User: The chain of ribonuclease Z from Lutibacter sp. shown here, possibly one domain of the enzyme, ends in a phenylalanine, and that bulky aromatic ring lies at the edge of the binding site. What does a small helical binder need in order to sit against it and its surroundings? The two sequences are these.

Target: MKITKTDNYLLIKPNGGSITEFVEKLIKEEKLIKENNLILDISEKFNTDFLNLNVFLPLNKQHKQNGTSFVIIFNNAFEEDLLDELDIVPTLTEAIDIIEMDNISRDLGF

Starting binder: QALEKFIKFLEIFATRFSKDESFREFLQMLKEEAEEVAEEEDDDGDDDDDDEEAKAEFERLLSMLKAMAQHFSGRRRKALKILIKLMEKLIKQ

In silico complex, binder last:
Amino acid sequence: MKITKTDNYLLIKPNGGSITEFVEKLIKEEKLIKENNLILDISEKFNTDFLNLNVFLPLNKQHKQNGTSFVIIFNNAFEEDLLDELDIVPTLTEAIDIIEMDNISRDLGF
Amino acid sequence: QALEKFIKFLEIFATRFSKDESFREFLQMLKEEAEEVAEEEDDDGDDDDDDEEAKAEFERLLSMLKAMAQHFSGRRRKALKILIKLMEKLIKQ
Repeated sequence: MKITKTDNYLLIKPNGGSITEFVEKLIKEEKLIKENNLILDISEKFNTDFLNLNVFLPLNKQHKQNGTSFVIIFNNAFEEDLLDELDIVPTLTEAIDIIEMDNISRDLGF
Repeated sequence: QALEKFIKFLEIFATRFSKDESFREFLQMLKEEAEEVAEEEDDDGDDDDDDEEAKAEFERLLSMLKAMAQHFSGRRRKALKILIKLMEKLIKQ
């Protein structure tokens, strides 16, 4: 997987393999990853449907407990309400907006 | 400042989570009223009458937002709860 560090987040792209293998690699890097806001760009790498994205729910829960953001870029048409626990957006610009909302909330003590 | 954070949060929320034009118009009213409440604090004088009227209207909009939030779920409801808390901080100043 490819990791790009910015001031406000890590951008992570899978570079091959299955969604399960990608999740396993994320779990192995948990110590580095869990302390950062994450954007996972899976928009073109996996043949996924709603059930496959559920594999990310445990990582999402860990990030919420750590006070960091976890956002997925996914470009398929998707009802946001069906995967309401995950922040899924179609573009990087929208993912950055989600992180900014979360940063504002955390700065105010929420 | 709390106002600046409120405005930015509200703008992102309206863009990302509001698809209903009536609700977007309501959010715009919230933004404008919050700006009026905050501008009163820059001031100079001692004219408290206008403060009370603007604050009362902002509190009315807050009550409407709380009622509307009960009809949303998931991430929208969470974001609305945060927005409500931001409004409450603005009123308490």

Reply: That last residue is the target's F110. Beside it, the target offers a greasy strip (M101, I104, L108) bordered by acids (E94, D97, E100). The starting binder, the first parent, covers the strip with F9, I12, F13 and F17 on helix 1, while its K8 and R16 pair with E100 and E94. On helix 4, L86 and K85 pack against F110. All of this is computed: nobody has measured binding here, and both the structures and the effects of each substitution come from a structure prediction model.

User: Take the start of helix 4 first. What happens with G74K/R75Y?

Reply: The variant is predicted to bind worse, so the parent stays. In the parent, G74, in the loop before helix 4, only grazes the target's D84, and R75 lightly touches D87 and I98. The variant has no reliable modelled pose, so its new contacts can't be read. Tyrosine gives up a positive charge near D87, which may hurt, but the pair can't be separated.

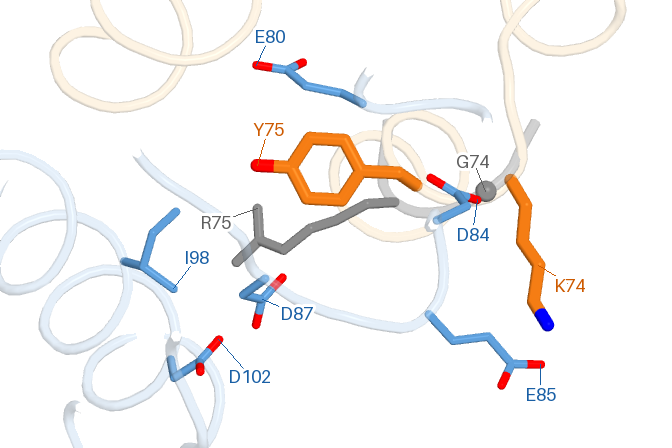
Close-up of G74K/R75Y laid onto the parent's pose, with the old side chains gray, the new ones orange, and target residues including D84, D87 and I98 blue. Each close-up shows one of several predicted models, with close polar atoms joined by dashes; some don't hold up in repeat predictions, and the text doesn't count them.

User: On helix 1, what does F17I do?

Reply: Predicted affinity falls, and the parent is kept. F17 lies against the target's M101. Isoleucine is still greasy but smaller and not aromatic, so it probably covers that methionine less fully. The model doesn't settle on a pose that would confirm this.

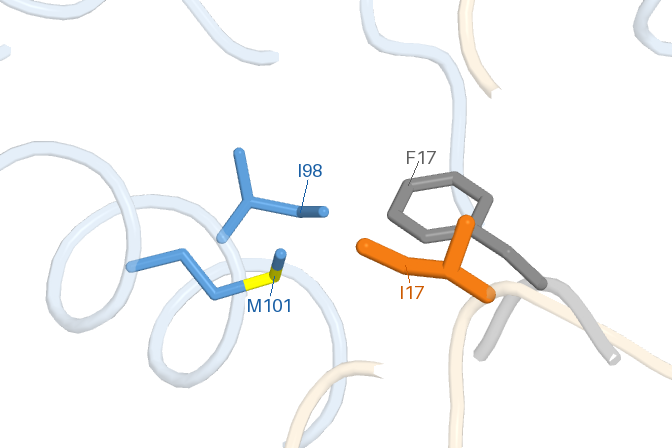
Close-up of F17I laid onto the parent's pose, with the target's I98 and M101.

User: And G74E, with R75 left alone?

Reply: It is inferior by the score, so the parent is unchanged. Glycine has no side chain to offer D84. Glutamate brings a negative charge towards that acid, and repulsion is the likely problem, though the predicted placement is too uncertain to show it.

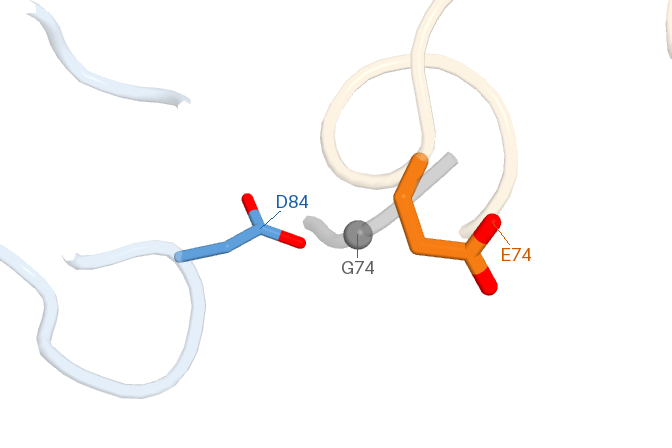
Close-up of G74E laid onto the parent's pose, beside the target's D84.

User: What about a charge in the middle of helix 4, I82E?

Reply: This one comes out level with the parent, which stays in place. I82 makes only a light contact with the target's S105, and E82 does the same. With so little greasy contact to lose and a polar neighbour, a charged side chain is plausibly tolerated.

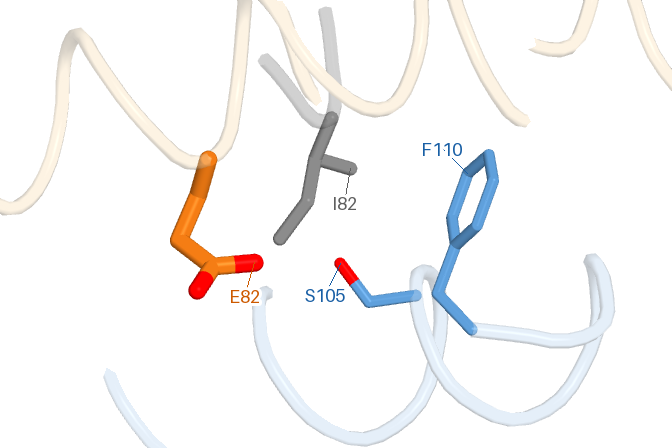
Close-up of I82E, with the target's S105 and F110.

User: Next is R75F/K89N, two substitutions on helix 4.

Reply: The variant is expected to be a weaker binder, and the parent carries on. K89's side chain hydrogen-bonds to the backbone of the target's L108, and R75 sits near D87. Both substitutions remove a positive charge from a site rich in acids, which may be the cost. Neither can be blamed alone, and the new contacts are unresolved.

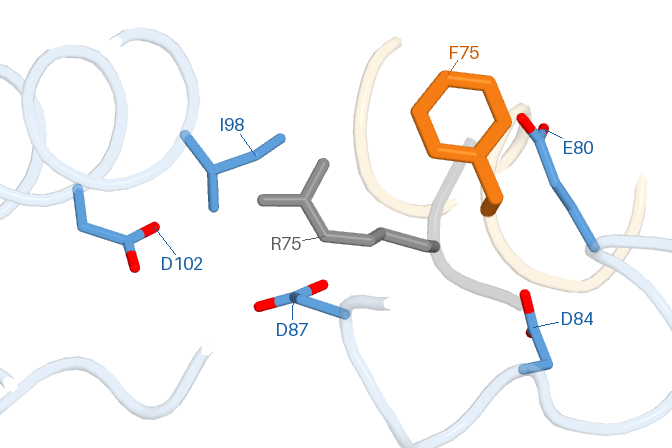
Close-up of R75F laid onto the parent's pose, with target residues including D84, D87 and I98.

User: How does F13R fare on helix 1?

Reply: Worse than the parent, by prediction, so it is dropped. F13 packs against M101. Arginine puts a charge where the target presents a nonpolar side chain, a likely mismatch, although the model is unsure where R13 goes.

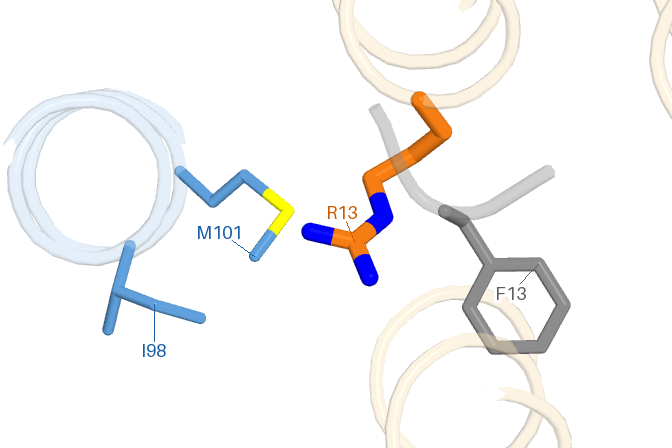
Close-up of F13R, with the target's I98 and M101.

User: R75H/K85V changes both ends of the helix 4 contact. What is its outcome?

Reply: Predicted affinity falls again, and the parent holds. R75 touches D87 and I98 lightly; K85 packs against F110. Valine is shorter than lysine and may reach F110 less well, but histidine changes at the same time, and no dependable pose tells the two effects apart.

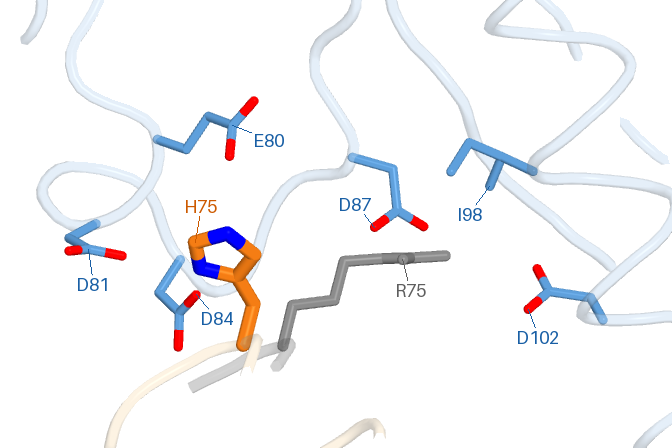
Close-up of R75H laid onto the parent's pose, with target residues including D84, D87 and I98.

User: Then R75M by itself?

Reply: It is predicted to bind worse, and here the substitution stands alone, so the loss belongs to it. Methionine is long and flexible like arginine but uncharged, which suggests that the positive charge near D87 matters in this parent. That parent remains, and the variant's own contacts stay unclear.

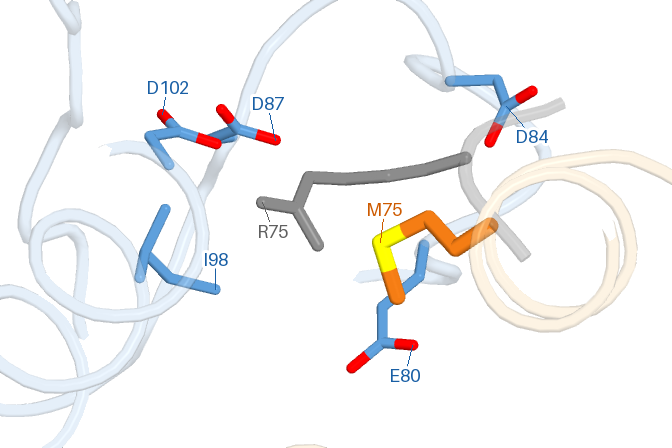
Close-up of R75M laid onto the parent's pose, with target residues including D84, D87 and I98.

User: What does I12F/I82V do, one substitution on each helix?

Reply: The pair is inferior by the score and isn't carried forward. I12 packs on D97, E100 and M101, while I82 just reaches S105. Phenylalanine is bulkier and valine smaller than the isoleucines they replace, so the fit may suffer at either place. Without a trustworthy pose, the cause stays open.

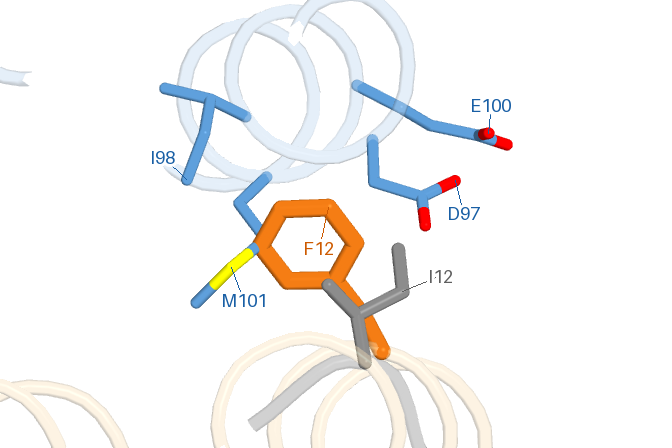
Close-up of I12F laid onto the parent's pose, with the target's D97, I98, E100 and M101.

User: And F9I/K78L?

Reply: This is a weaker binder by prediction, so the parent stands. F9 packs on M101 and I104, and isoleucine would offer them less surface. K78 sits near the target's K64, a like charge, so leucine ought to relieve some repulsion. Any such relief doesn't rescue the pair, and its contacts can't be read.

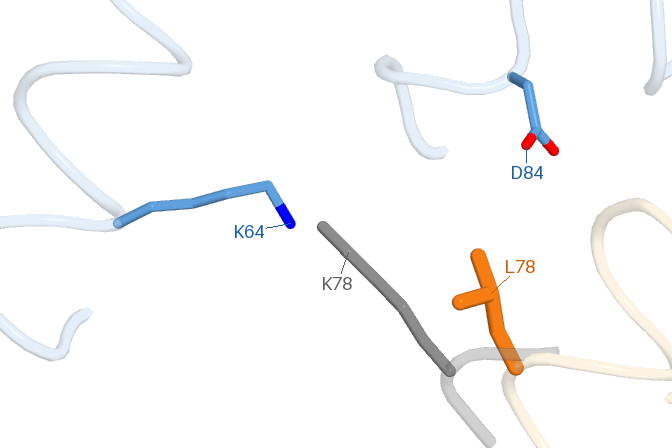
Close-up of K78L laid onto the parent's pose, with the target's K64 and D84.

User: F13Y keeps the ring. Is that enough?

Reply: No; predicted affinity falls and the parent is retained. Tyrosine differs from phenylalanine by one hydroxyl. The likely difficulty is that extra polar group beside greasy M101, but the modelled pose is too doubtful to settle it.

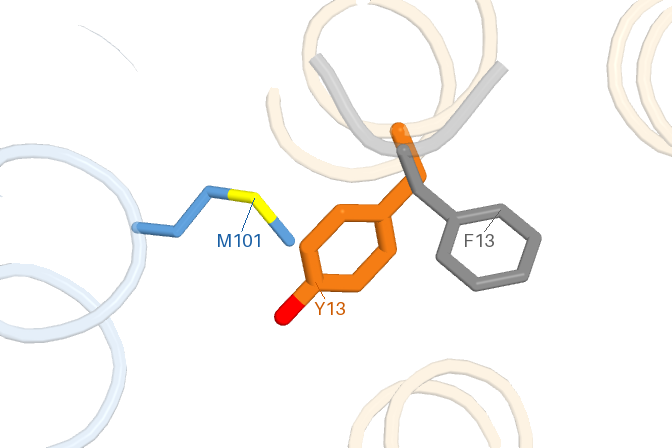
Close-up of F13Y laid onto the parent's pose, with the target's M101.

User: What about I82L, a change of shape only?

Reply: It is about even with the parent, which isn't replaced. L82 grazes S105 just as I82 does, as expected for two greasy side chains of equal size. The hydrogen bond from K89's side chain to the backbone of L108 disappears from the model, with no clear penalty.

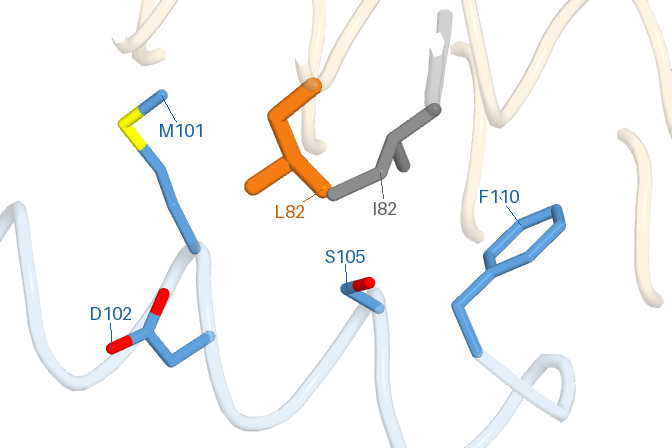
Close-up of I82L, with target residues including S105 and F110.

User: And K85L, next to F110?

Reply: There is no real difference in predicted binding, and the parent stays. L85 still packs on F110, so a greasy side chain can replace the lysine there. The binder shifts, though: K5 loses L108, K8 loses I104 and I12 loses E100. The kept F110 contact may offset those losses.

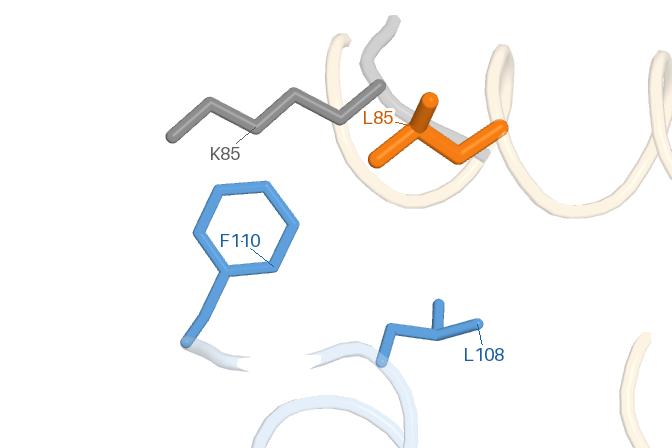
Close-up of K85L, with the target's L108 and F110.

User: R75M/K89R pairs methionine with a swap of one positive residue for another. Does it do better?

Reply: It is expected to be a weaker binder than the parent, which is kept. R75M is already unfavourable alone, and K89R, which preserves charge, doesn't make up for it. Whether R89 helps or harms can't be told, since its placement is unresolved.

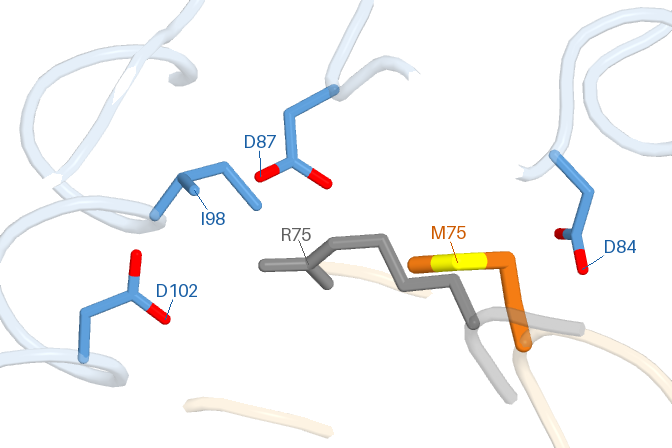
Close-up of R75M laid onto the parent's pose, with the target's D84, D87, I98 and D102.

User: What becomes of F13I/G74E?

Reply: It is predicted to bind worse, leaving the parent as it was. G74E alone already lowers the prediction, probably through repulsion with D84. Isoleucine in place of F13 also gives up the aromatic ring against M101, but its own share is hidden, and the contacts are uncertain.

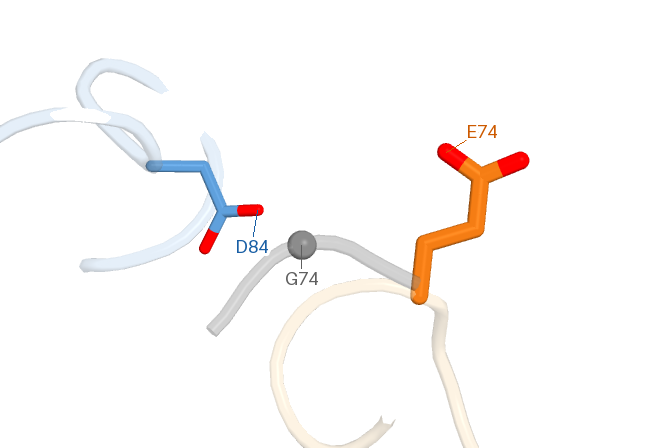
Close-up of G74E laid onto the parent's pose, beside the target's D84.

User: And K8N/F9K, neighbours on helix 1?

Reply: The variant is inferior by the score, so nothing changes in the parent. K8 forms a salt bridge with E100 and packs on I104; F9 packs on I104 and M101. Asparagine has no charge for E100, and lysine is a poor match for the greasy pair. Either could explain the drop, but no firm pose shows which.

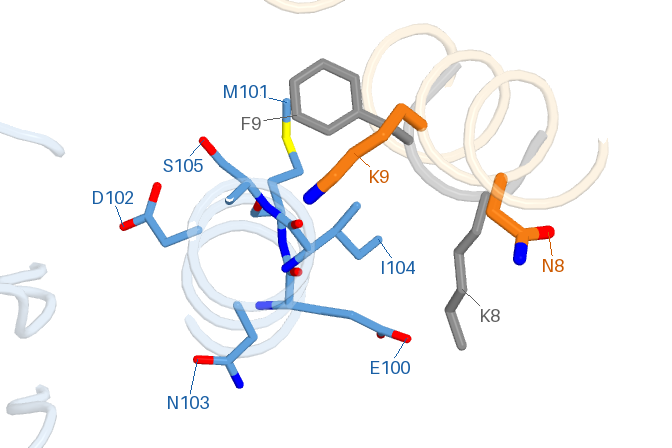
Close-up of K8N/F9K laid onto the parent's pose, with target residues including E100, M101 and I104.

User: Try I12F without any change at I82.

Reply: It is superior by the score and becomes the new parent. I12 packed on D97, E100 and M101; F12 packs on I104 instead, a good match of greasy surfaces. The binder also shifts, so R16 now bridges to E100, F9 reaches L108 and R75 packs on D97, while K8 loses E100 and I104 and K5 loses L108. Since this substitution improves the prediction alone, I12F/I82V must suffer from I82V or from the combination.

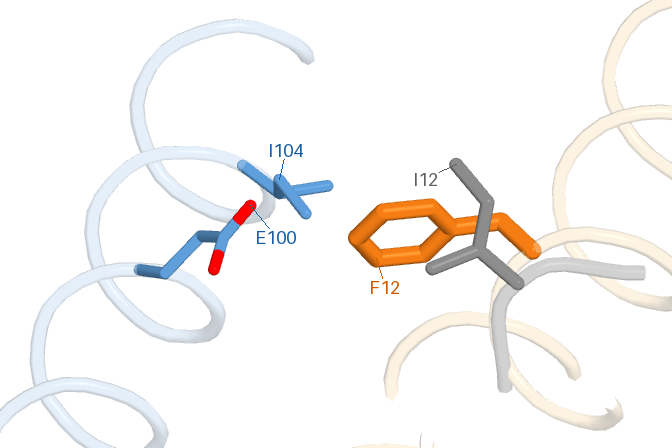
Close-up of I12F, with the old binder laid onto the new pose and the target's E100 and I104.

User: From that new parent, what does R16K/K85N do?

Reply: Predicted affinity rises, and both substitutions are carried forward. R16 bridges to D97 and E100; K16 keeps both salt bridges and also packs on M101. N85 still packs on F110, as K85 did. Keeping the positive charge at 16 probably matters, but the gain can't be divided between the two substitutions.

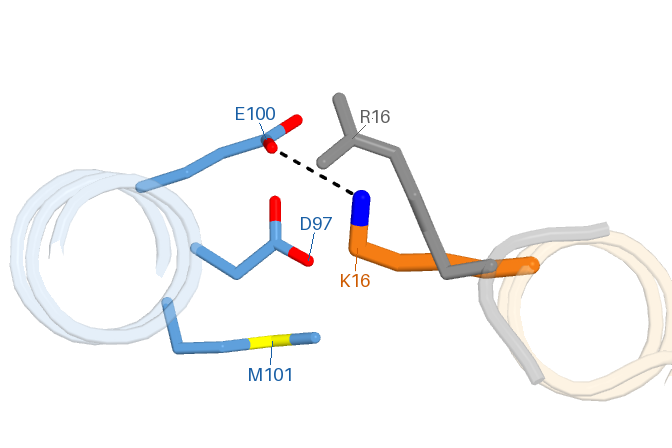
Close-up of R16K, with the target's D97, E100 and M101.

User: With F12, K16 and N85 in the parent, how does F9S/R75P turn out?

Reply: It is predicted to bind far better and replaces the parent. The contacts don't explain so large a gain. F9 packed on I104 and L108, whereas S9 only brushes L108. R75 had salt bridges to E94 and D97; P75 loses them but still packs on E94, D97 and I98. R77's salt bridge with D84 goes too. Proline's greasy side chain may suit I98, but the two substitutions come together, so neither earns the credit.

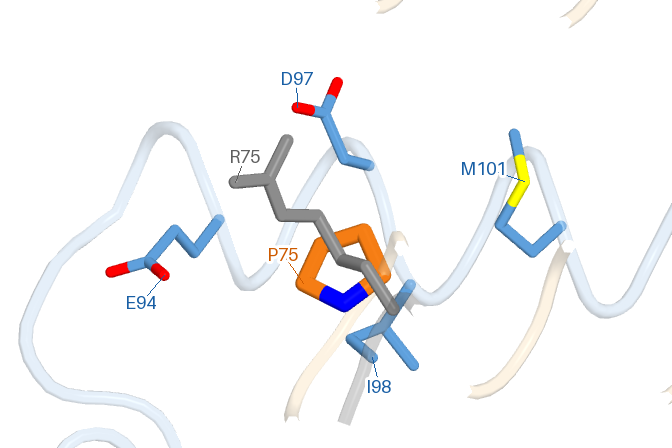
Close-up of R75P, with the target's E94, D97, I98 and M101.

User: So which design ends up best, and what does it look like?

Reply: It is this last variant, which carries F9S, I12F, R16K, R75P and K85N and is predicted to bind far better than the starting binder.

Final binder: QALEKFIKSLEFFATKFSKDESFREFLQMLKEEAEEVAEEEDDDGDDDDDDEEAKAEFERLLSMLKAMAQHFSGPRRKALKILINLMEKLIKQ

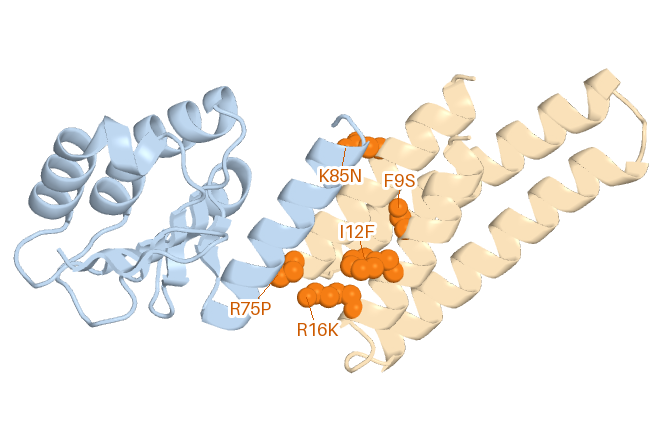
The whole final complex, with the target pale blue, the binder pale orange, and the side chains that differ from the start shown as orange spheres.

User: What does this target want from a binder, then?

Reply: The predictions favor an aromatic, greasy face on helix 1 against M101 and I104. F12 improves the prediction alone, F17 does better than isoleucine, and F13 does better than arginine or tyrosine. Position 9 is less clear: serine appears in the best design, but only alongside P75.

Next to that face, the acids D97 and E100 call for a positive side chain at 16, and K16 bridges to both. On helix 4, K78 bridges to D87 and D102 in the final model, so a positive charge looks useful there, though its only replacement, leucine, was tried together with F9I.

Towards the target's end, L86 packs on L108 and F110. Position 85 is flexible: leucine matches lysine, and asparagine sits in the best design. Position 82 accepts glutamate or leucine in the first parent, but in the final model I82 packs on M101, I104 and S105, so that tolerance may no longer hold.

Position 75 depends on its surroundings. Methionine alone lowers the prediction in the first parent, and tyrosine, phenylalanine and histidine appear only in weaker pairs, yet proline belongs to the best design. What the predictions advise against is a negative charge at 74, near D84, and a polar or charged group at 13, against M101. K8 and K89 remain open questions, because their substitutions were never tried alone.